The target was a Bacillus DNA-binding transcriptional regulator with an XRE-family HTH domain.

Target sequence: MGKKRHNLIKARKRKNFTQEQLGALINKQKTVISNWETGYATPALDDAMQIAQILEEDIYNLFSGVEVQENQT

Starting antibody Fv (heavy chain H: and light chain L:, each numbered sequentially): VH: QVQLVQSGAEVKKPGASVKVSCKASGYIFTGRSIHWVRQAPGQGLEWVGWILILSGTTFYAQKFRGRVTMTRDTSISTAYMELSRLRSDDTAVYYCARTNRDVKGLPLAYWGRGTLVTVSS VL: QAVLTQPPSVSGAPGQRVTISCTGSSSNSFARSLAHWYQQLPGTAPKLLIYGNNNRASGVPDRFSGSKSGTSASLAITGLQAEDEADYYCQSLDFSLRAGVFGGGTQLTVL

In silico complex, binder last:
Amino acid sequence: MGKKRHNLIKARKRKNFTQEQLGALINKQKTVISNWETGYATPALDDAMQIAQILEEDIYNLFSGVEVQENQT
Amino acid sequence: QVQLVQSGAEVKKPGASVKVSCKASGYIFTGRSIHWVRQAPGQGLEWVGWILILSGTTFYAQKFRGRVTMTRDTSISTAYMELSRLRSDDTAVYYCARTNRDVKGLPLAYWGRGTLVTVSS
Amino acid sequence: QAVLTQPPSVSGAPGQRVTISCTGSSSNSFARSLAHWYQQLPGTAPKLLIYGNNNRASGVPDRFSGSKSGTSASLAITGLQAEDEADYYCQSLDFSLRAGVFGGGTQLTVL
Repeated sequence: MGKKRHNLIKARKRKNFTQEQLGALINKQKTVISNWETGYATPALDDAMQIAQILEEDIYNLFSGVEVQENQT
Repeated sequence: QVQLVQSGAEVKKPGASVKVSCKASGYIFTGRSIHWVRQAPGQGLEWVGWILILSGTTFYAQKFRGRVTMTRDTSISTAYMELSRLRSDDTAVYYCARTNRDVKGLPLAYWGRGTLVTVSS
Repeated sequence: QAVLTQPPSVSGAPGQRVTISCTGSSSNSFARSLAHWYQQLPGTAPKLLIYGNNNRASGVPDRFSGSKSGTSASLAITGLQAEDEADYYCQSLDFSLRAGVFGGGTQLTVL
């Protein structure tokens, strides 16, 4: 289990979305969202941008301290 | 302080296309999504689609798939909705709207004044 | 398809209480989603009134309230005033369709 992304969990809950509901909005399964939240996986940049826009939260606040796999220049 | 300023009324013939603009101000444009909602004369509100501004990702109501394209130009903080192959029943006021960060769900907290698109033969 | 059903019209006298219902079909995601309510005065854009089932938007008087139980949401207006005469729409997000869904609208007449 990686580092838990507490800010991601908090932002999802602020919108009152379940992991399944959030996943459905970006065409991802619940387990993908769960893995991002537990730190087991790191989203690609495009997925991170979609999540940040849907949750209306700063992308760095959601994923700070964890590598974003795409467009990391 | 949030403003959504829409382009002016359009008159089109059946089969043509229309592109409505929505210029945003008073917030960080890329940090929010823009929704498009239409209202035919004397009718209710109908959701057309939404766009995630930063990524450019779009979601369209099934009814409009294949005829609607939503885009944005972040350099001028403007969202666009283009509807093609227009029919007379596309006559409506087209609204852009934005959500509010600090609230549950994705309610449409800010609305443009609307753009009347009239399709007549 | 997701459908939100509202009565086409309701009426009430000044000072009275009215309610406007919004009912989703049992097969859509509405039961597990949030309901939002919009007021539309004649000739104007809609205005957010209630969000997240029961939260008033900024500047909305406390005589407007919302509730939701299962597949049914309700907007209540107490102390009815002439300026409340408007169209009212419920709305929800259908997560499987990735689509916003509006009810058909309810015309409120103040007698």

All structures and changes in binding described here were predicted by computation, and none was measured.

## Variant 1

Swapping N to S at position H:100 and F to L at position L:95 greatly reduced predicted binding relative to the start. In CDR-H3, H:N100 had only grazed target K15 and E56, whereas L:F95 in CDR-L3 had rested against target F17, Q21 and L25. The variant could not be placed reliably on the target. Loss of the aromatic ring seemed the likelier cause, but the swaps were not separated.

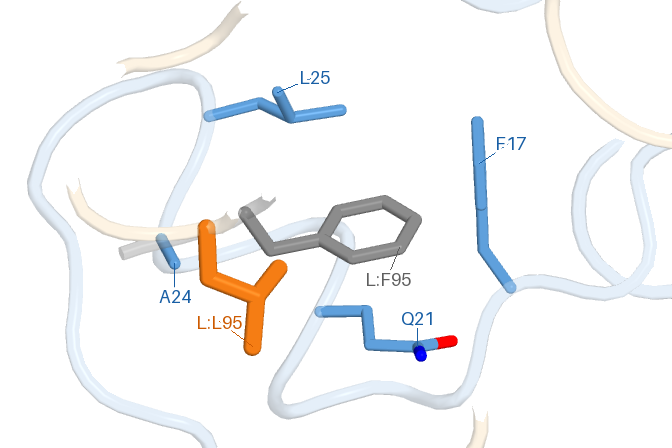
F to L at position L:95 beside target F17, Q21, A24 and L25, with the old side chain gray, the new one orange and target residues blue. The close-ups each come from a single predicted structure, whose polar contacts are dashed; some don't hold up in repeat predictions, and the text doesn't count them.

## Variant 2

Predicted binding was sharply reduced by K to P at position H:104. This CDR-H3 lysine had made only glancing contact with target R14 and K15, yet the proline variant gave no dependable complex. Proline restricts the backbone and may have been incompatible with the loop in this sequence context.

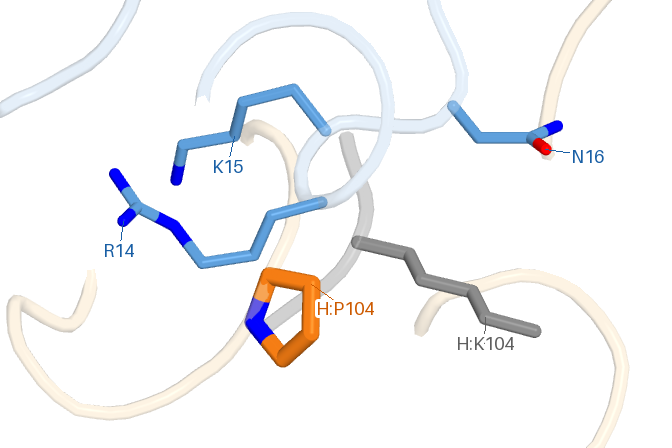
K to P at position H:104, overlaid on the earlier pose near target R14, K15 and N16.

## Variant 3

A single swap, F to I at position L:95, greatly reduced predicted binding. The phenylalanine had covered target F17, Q21 and L25, and with isoleucine the binding mode became uncertain. Hydrophobicity alone was apparently insufficient, perhaps because a branched side chain cannot reproduce the broad face of a ring.

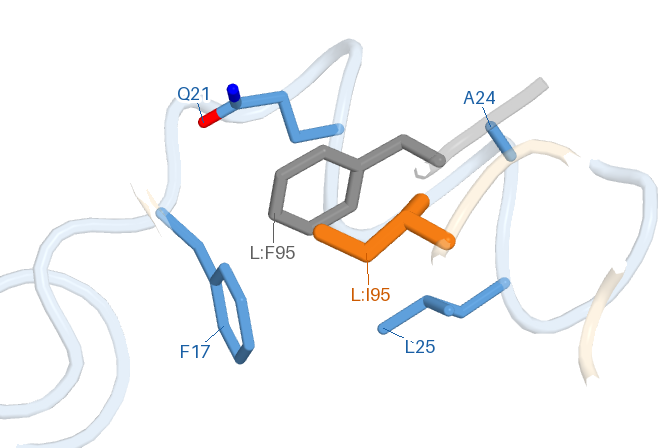
F to I at position L:95, with target F17, Q21, A24 and L25.

## Variant 4

With R to V at position L:98, predicted binding was essentially unchanged. Both side chains at this CDR-L3 site lay against target L25, suggesting that the contact needed nonpolar surface more than charge. Elsewhere, H:L106 gained contact with target K15, H:L52 lost contact with target Q50, and the backbones of H:I53 and H:V103 lost hydrogen bonds to the target. The start remained the running best.

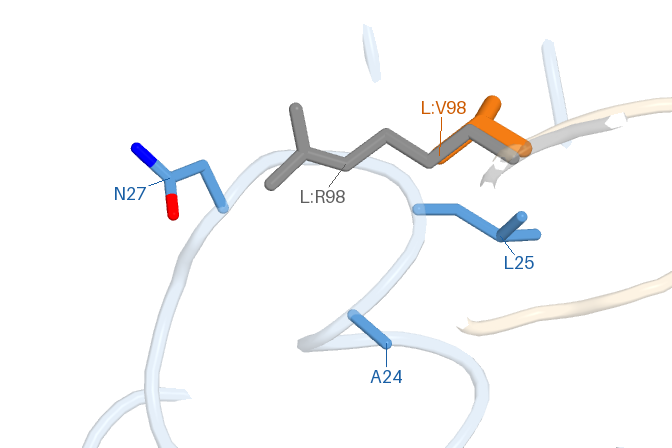
R to V at position L:98, with target A24, L25 and N27.

## Variant 5

Together, N to G at position H:100 and V to H at position H:103 improved predicted binding. Glycine brushed target K15 and E56 as asparagine had, and histidine kept valine's backbone hydrogen bond to target K15.

Nearby, H:K104 gained contact with target N16 and H:L106 with target K15, while H:R101 stopped packing against target E56. Backbone hydrogen bonds from H:I53 to target Q53 and from H:G105 to the target K15 side chain were lost. CDR-H3 may have settled differently, though neither swap could be credited alone. Both entered the running best.

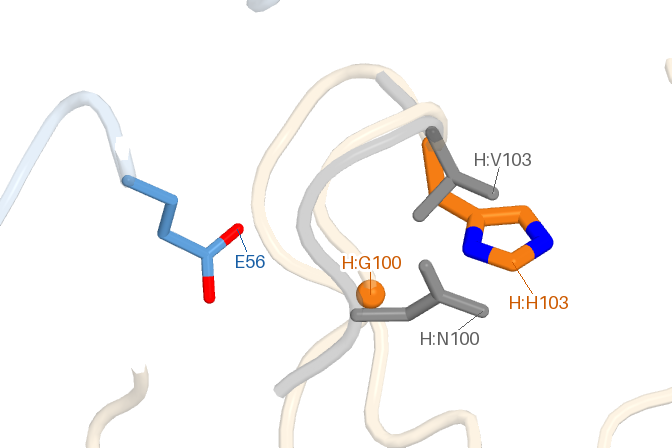
N to G at position H:100 and V to H at position H:103, with target E56.

## Variant 6

Predicted binding was greatly reduced by S to D at position H:55. This CDR-H2 serine had hydrogen-bonded to target Q53 through both backbone and side chain. No reliable complex emerged with aspartate, which is larger, charged and unable to donate a hydrogen bond as a hydroxyl does. Any of these differences could have disturbed the fit.

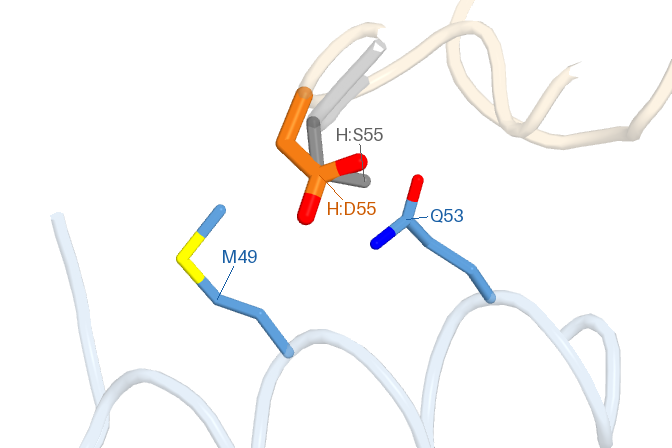
S to D at position H:55, overlaid on the earlier pose near target M49 and Q53.

## Variant 7

Swapping H to L at position H:103 reduced predicted binding. The backbone hydrogen bond to target K15 gave way to a marginal contact, and H:K104 no longer lay against target N16. Because valine had also supported that bond, leucine probably acted by altering the loop's position.

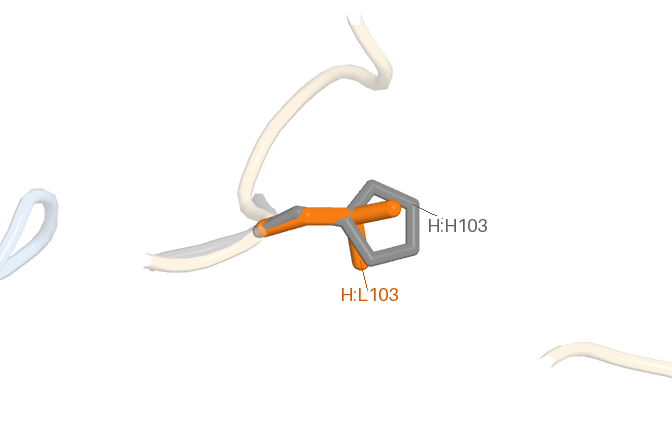
H to L at position H:103, with no target residue near enough to be drawn.

## Variant 8

The pairing of K to P at position H:104 with R to G at position L:32 improved predicted binding, and both swaps were carried forward. Proline leaned on target K15, whereas lysine had met target N16. In CDR-L1, glycine preserved the backbone hydrogen bond to target Q21, which did not require the arginine side chain. H:I53 regained its bond to target Q53, and H:R101 again packed against target E56 while H:L106 ceased to.

The same proline had fared badly in variant 2. Its effect therefore seemed to depend on the intervening CDR-H3 swaps, on L:G32, or on both.

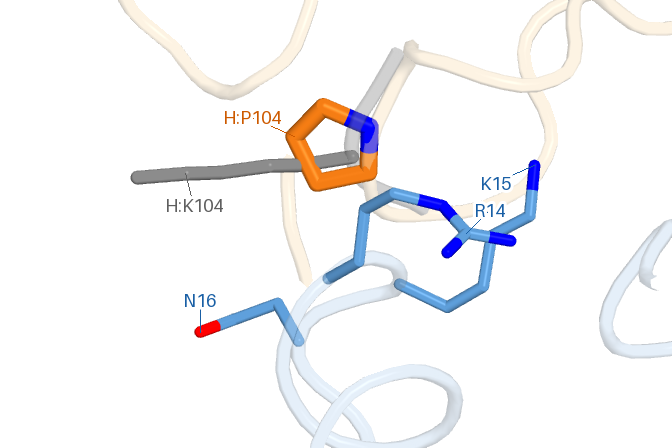
K to P at position H:104, with target R14, K15 and N16.

## Variant 9

Combining L to K at position H:52 with L to I at position L:93 strongly reduced predicted binding. H:L52 in CDR-H2 had nestled against target Q50, Q53 and I54, and L:L93 in CDR-L3 against target F17 and L25. The new contacts could not be modelled with confidence. A charge in a packed site, altered branching, or both may have been responsible.

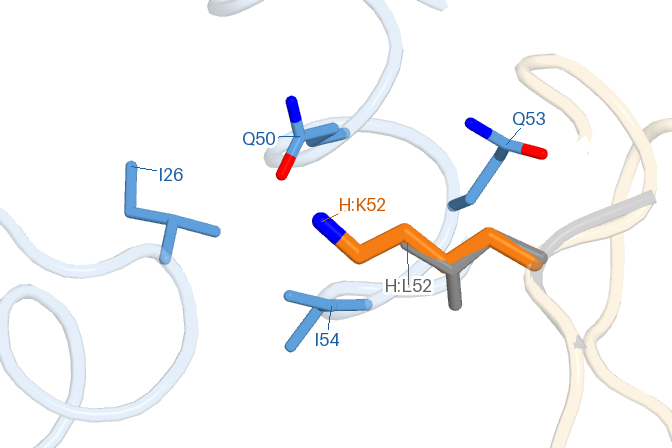
L to K at position H:52, overlaid on the earlier pose near target I26, Q50, Q53 and I54.

## Variant 10

After swaps of L to I at position H:54 and F to N at position L:95, predicted binding was greatly reduced. H:L54 in CDR-H2 had contacted target M49 and Q53, with a backbone hydrogen bond to the latter. No trustworthy arrangement was obtained. A small polar asparagine was a plausible mismatch for target F17 and L25, although the isoleucine may also have contributed.

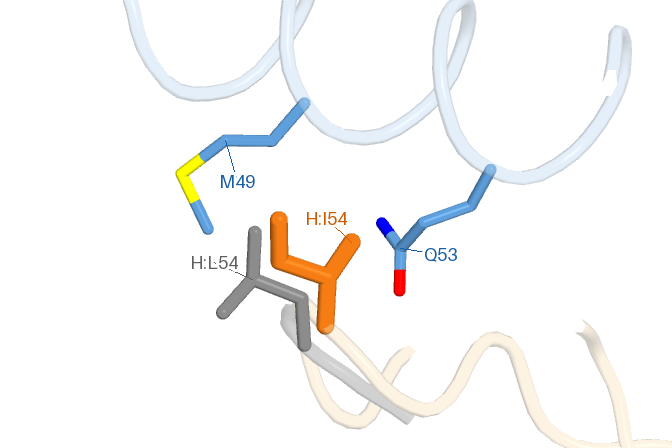
L to I at position H:54, overlaid on the earlier pose near target M49 and Q53.

## Variant 11

On its own, F to V at position L:95 sharply reduced predicted binding. The antibody's placement became uncertain, as it had with isoleucine. Valine presumably lacked the reach and flat surface to span target F17, Q21 and L25.

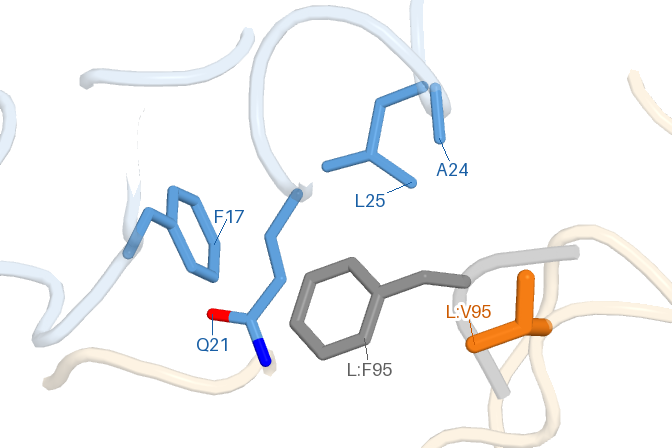
F to V at position L:95, overlaid on the earlier pose near target F17, Q21, A24 and L25.

## Variant 12

Predicted binding was greatly reduced when F to T at position L:95 accompanied R to I at position L:98. Both original residues had touched target L25, and the variant had no well-defined binding mode. Since L:98 had tolerated valine, removal of the ring was the more probable cause.

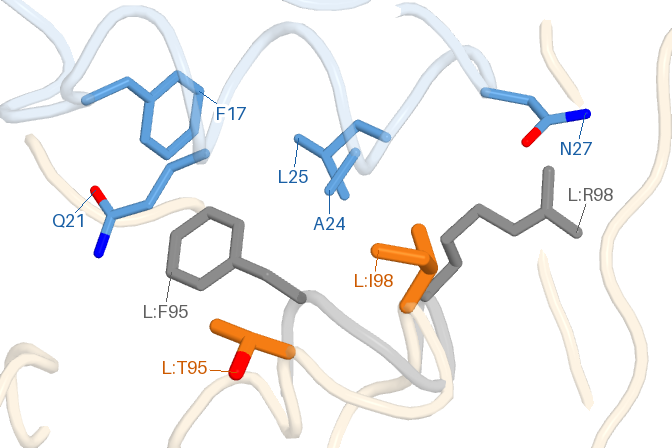
F to T at position L:95 and R to I at position L:98, overlaid on the earlier pose near target F17, Q21, L25 and N27.

## Variant 13

Swapping L to I at position H:52 and L to Y at position H:106 strongly reduced predicted binding. In CDR-H3, tyrosine retained contact with target K15 and F17 and also reached target I54, hydrogen-bonding to its backbone. Isoleucine kept target Q53 and I54 but lost Q50. Backbone hydrogen bonds disappeared from H:I53 and H:S55 to target Q53, and from H:G100 to target K15. Added bulk or changed branching may have displaced the loops, outweighing the new contacts.

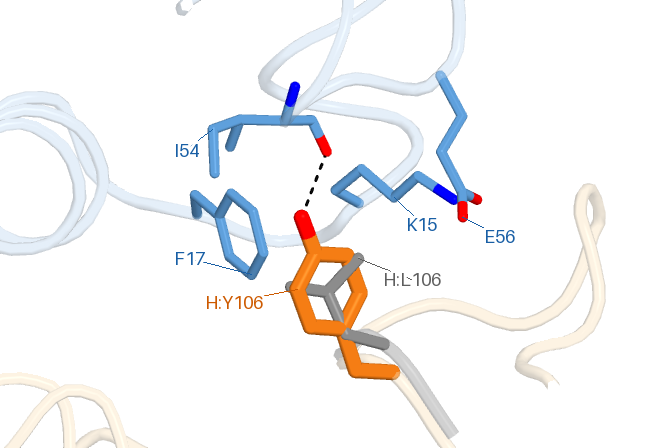
L to Y at position H:106, with target K15, F17, I54 and E56.

## Variant 14

With W to I at position H:50 and P to Y at position H:104, predicted binding was greatly reduced. H:W50 in CDR-H2 had only skimmed target I54, while H:P104 had rested on target K15. The resulting complex was too uncertain to interpret. Either original residue might have helped to maintain loop shape.

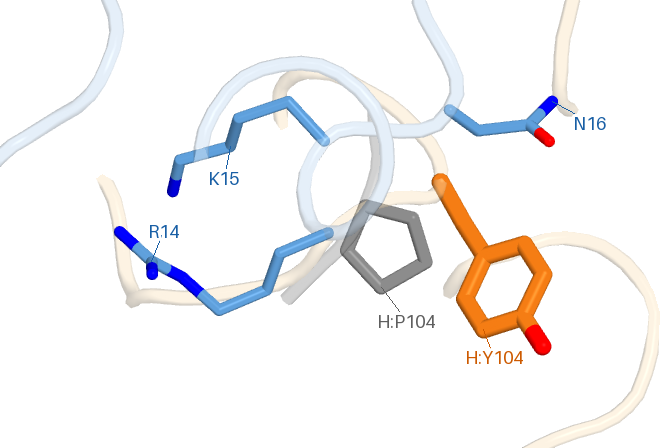
P to Y at position H:104, overlaid on the earlier pose near target R14, K15 and N16.

## Variant 15

The swaps T to Y at position H:99 and R to E at position H:101 sharply reduced predicted binding. In CDR-H3, H:T99 had hydrogen-bonded to target E56. H:R101 had formed a salt bridge with target E57 and hydrogen bonds with target R14, K15 and E56, despite the like charge of R14. No credible placement remained. Glutamate was probably repelled by the acidic pair, and tyrosine may have crowded the site.

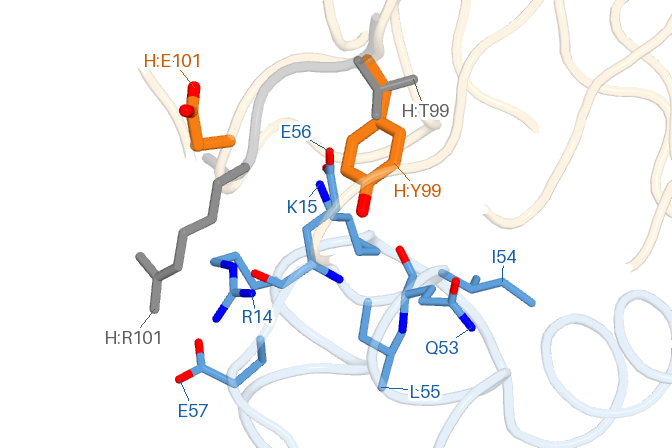
R to E at position H:101 and T to Y at position H:99, overlaid on the earlier pose near target R14, K15, E56 and E57.

## Variant 16

Applied to the newer running best, S to D at position H:55 again greatly reduced predicted binding. Serine had still been hydrogen-bonded to target Q53, and aspartate again left the complex unresolved. Unlike the proline at H:104, this swap was unfavorable in both backgrounds.

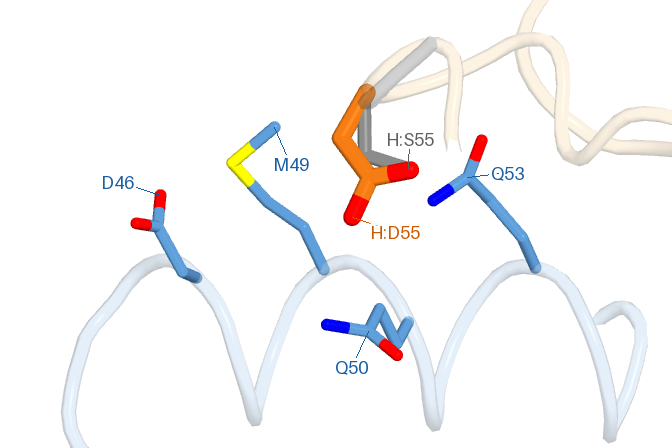
S to D at position H:55, overlaid on the earlier pose near target D46, M49, Q50 and Q53.

## Variant 17

Predicted binding was improved by G to N at position H:100, which restored the starting residue and entered the running best. Both residues made a backbone hydrogen bond to target K15, so the contacts did not explain the gain. Asparagine may have steadied the loop by being less flexible. The result hinted that histidine had driven the improvement in variant 5, although the background had since changed.

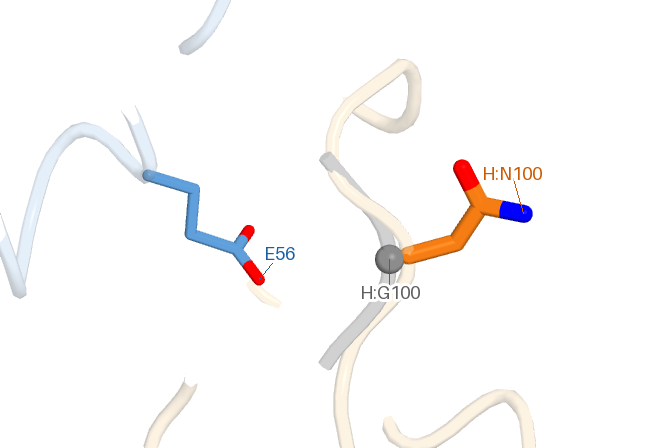
G to N at position H:100, with target E56.

## Variant 18

Combining W to F at position H:50 with L to Y at position H:52 greatly reduced predicted binding. Tryptophan had scarcely reached target I54, whereas leucine had fitted against target Q50, Q53 and I54. The variant could not be positioned reliably. Tyrosine may have been too large for this helical surface, though a supporting role for tryptophan was not excluded.

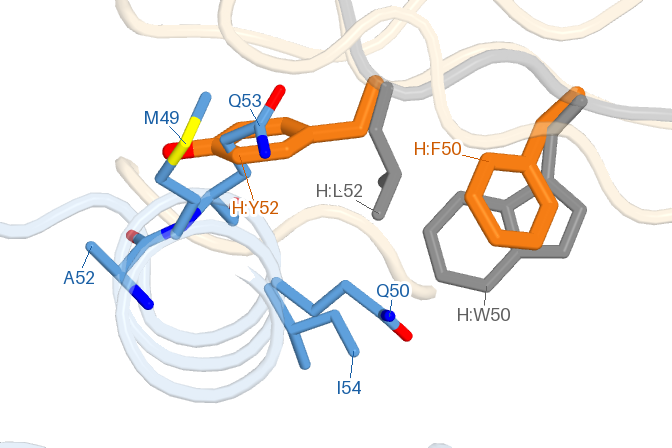
L to Y at position H:52 and W to F at position H:50, overlaid on the earlier pose near target M49, Q50, Q53 and I54.

## Overall best design

Variant 17 was the overall best, with a confidently modelled interface and greatly improved predicted binding over the start. It carried V to H at position H:103, K to P at position H:104 and R to G at position L:32.

Final sequence: VH: QVQLVQSGAEVKKPGASVKVSCKASGYIFTGRSIHWVRQAPGQGLEWVGWILILSGTTFYAQKFRGRVTMTRDTSISTAYMELSRLRSDDTAVYYCARTNRDHPGLPLAYWGRGTLVTVSS VL: QAVLTQPPSVSGAPGQRVTISCTGSSSNSFAGSLAHWYQQLPGTAPKLLIYGNNNRASGVPDRFSGSKSGTSASLAITGLQAEDEADYYCQSLDFSLRAGVFGGGTQLTVL

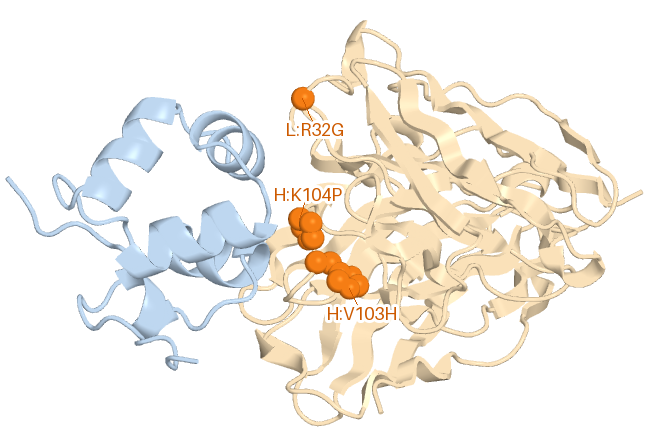
The final complex, with the target pale blue, the binder pale orange and side chains that differ from the start as orange spheres.

## What the predictions favored

Against target F17, Q21 and L25, the predictions favored phenylalanine at L:95, with leucines at L:93 and H:106 also meeting F17. Every variant lacking that ring fared much worse, whereas L:98 accepted arginine or valine.

Along the target helix from M49 to I54, they favored leucines at H:52 and H:54 and a small, neutral serine at H:55, preserving hydrogen bonds to target Q53. At target E56 and E57, the modelled interface used positive H:R32 and H:R101 and the hydroxyl of H:T99. Around target K15, it relied largely on the CDR-H3 backbone, with H:N100, H:H103 and H:P104 the best combination, the proline being favorable only in designs that also had L:G32 and H:H103.

The clearest choices to avoid were isoleucine or valine at L:95, aspartate at H:55 and leucine at H:103. Paired swaps also argued, less conclusively, against replacing H:L52, enlarging H:T99 or H:L106, and reversing the charge at H:101.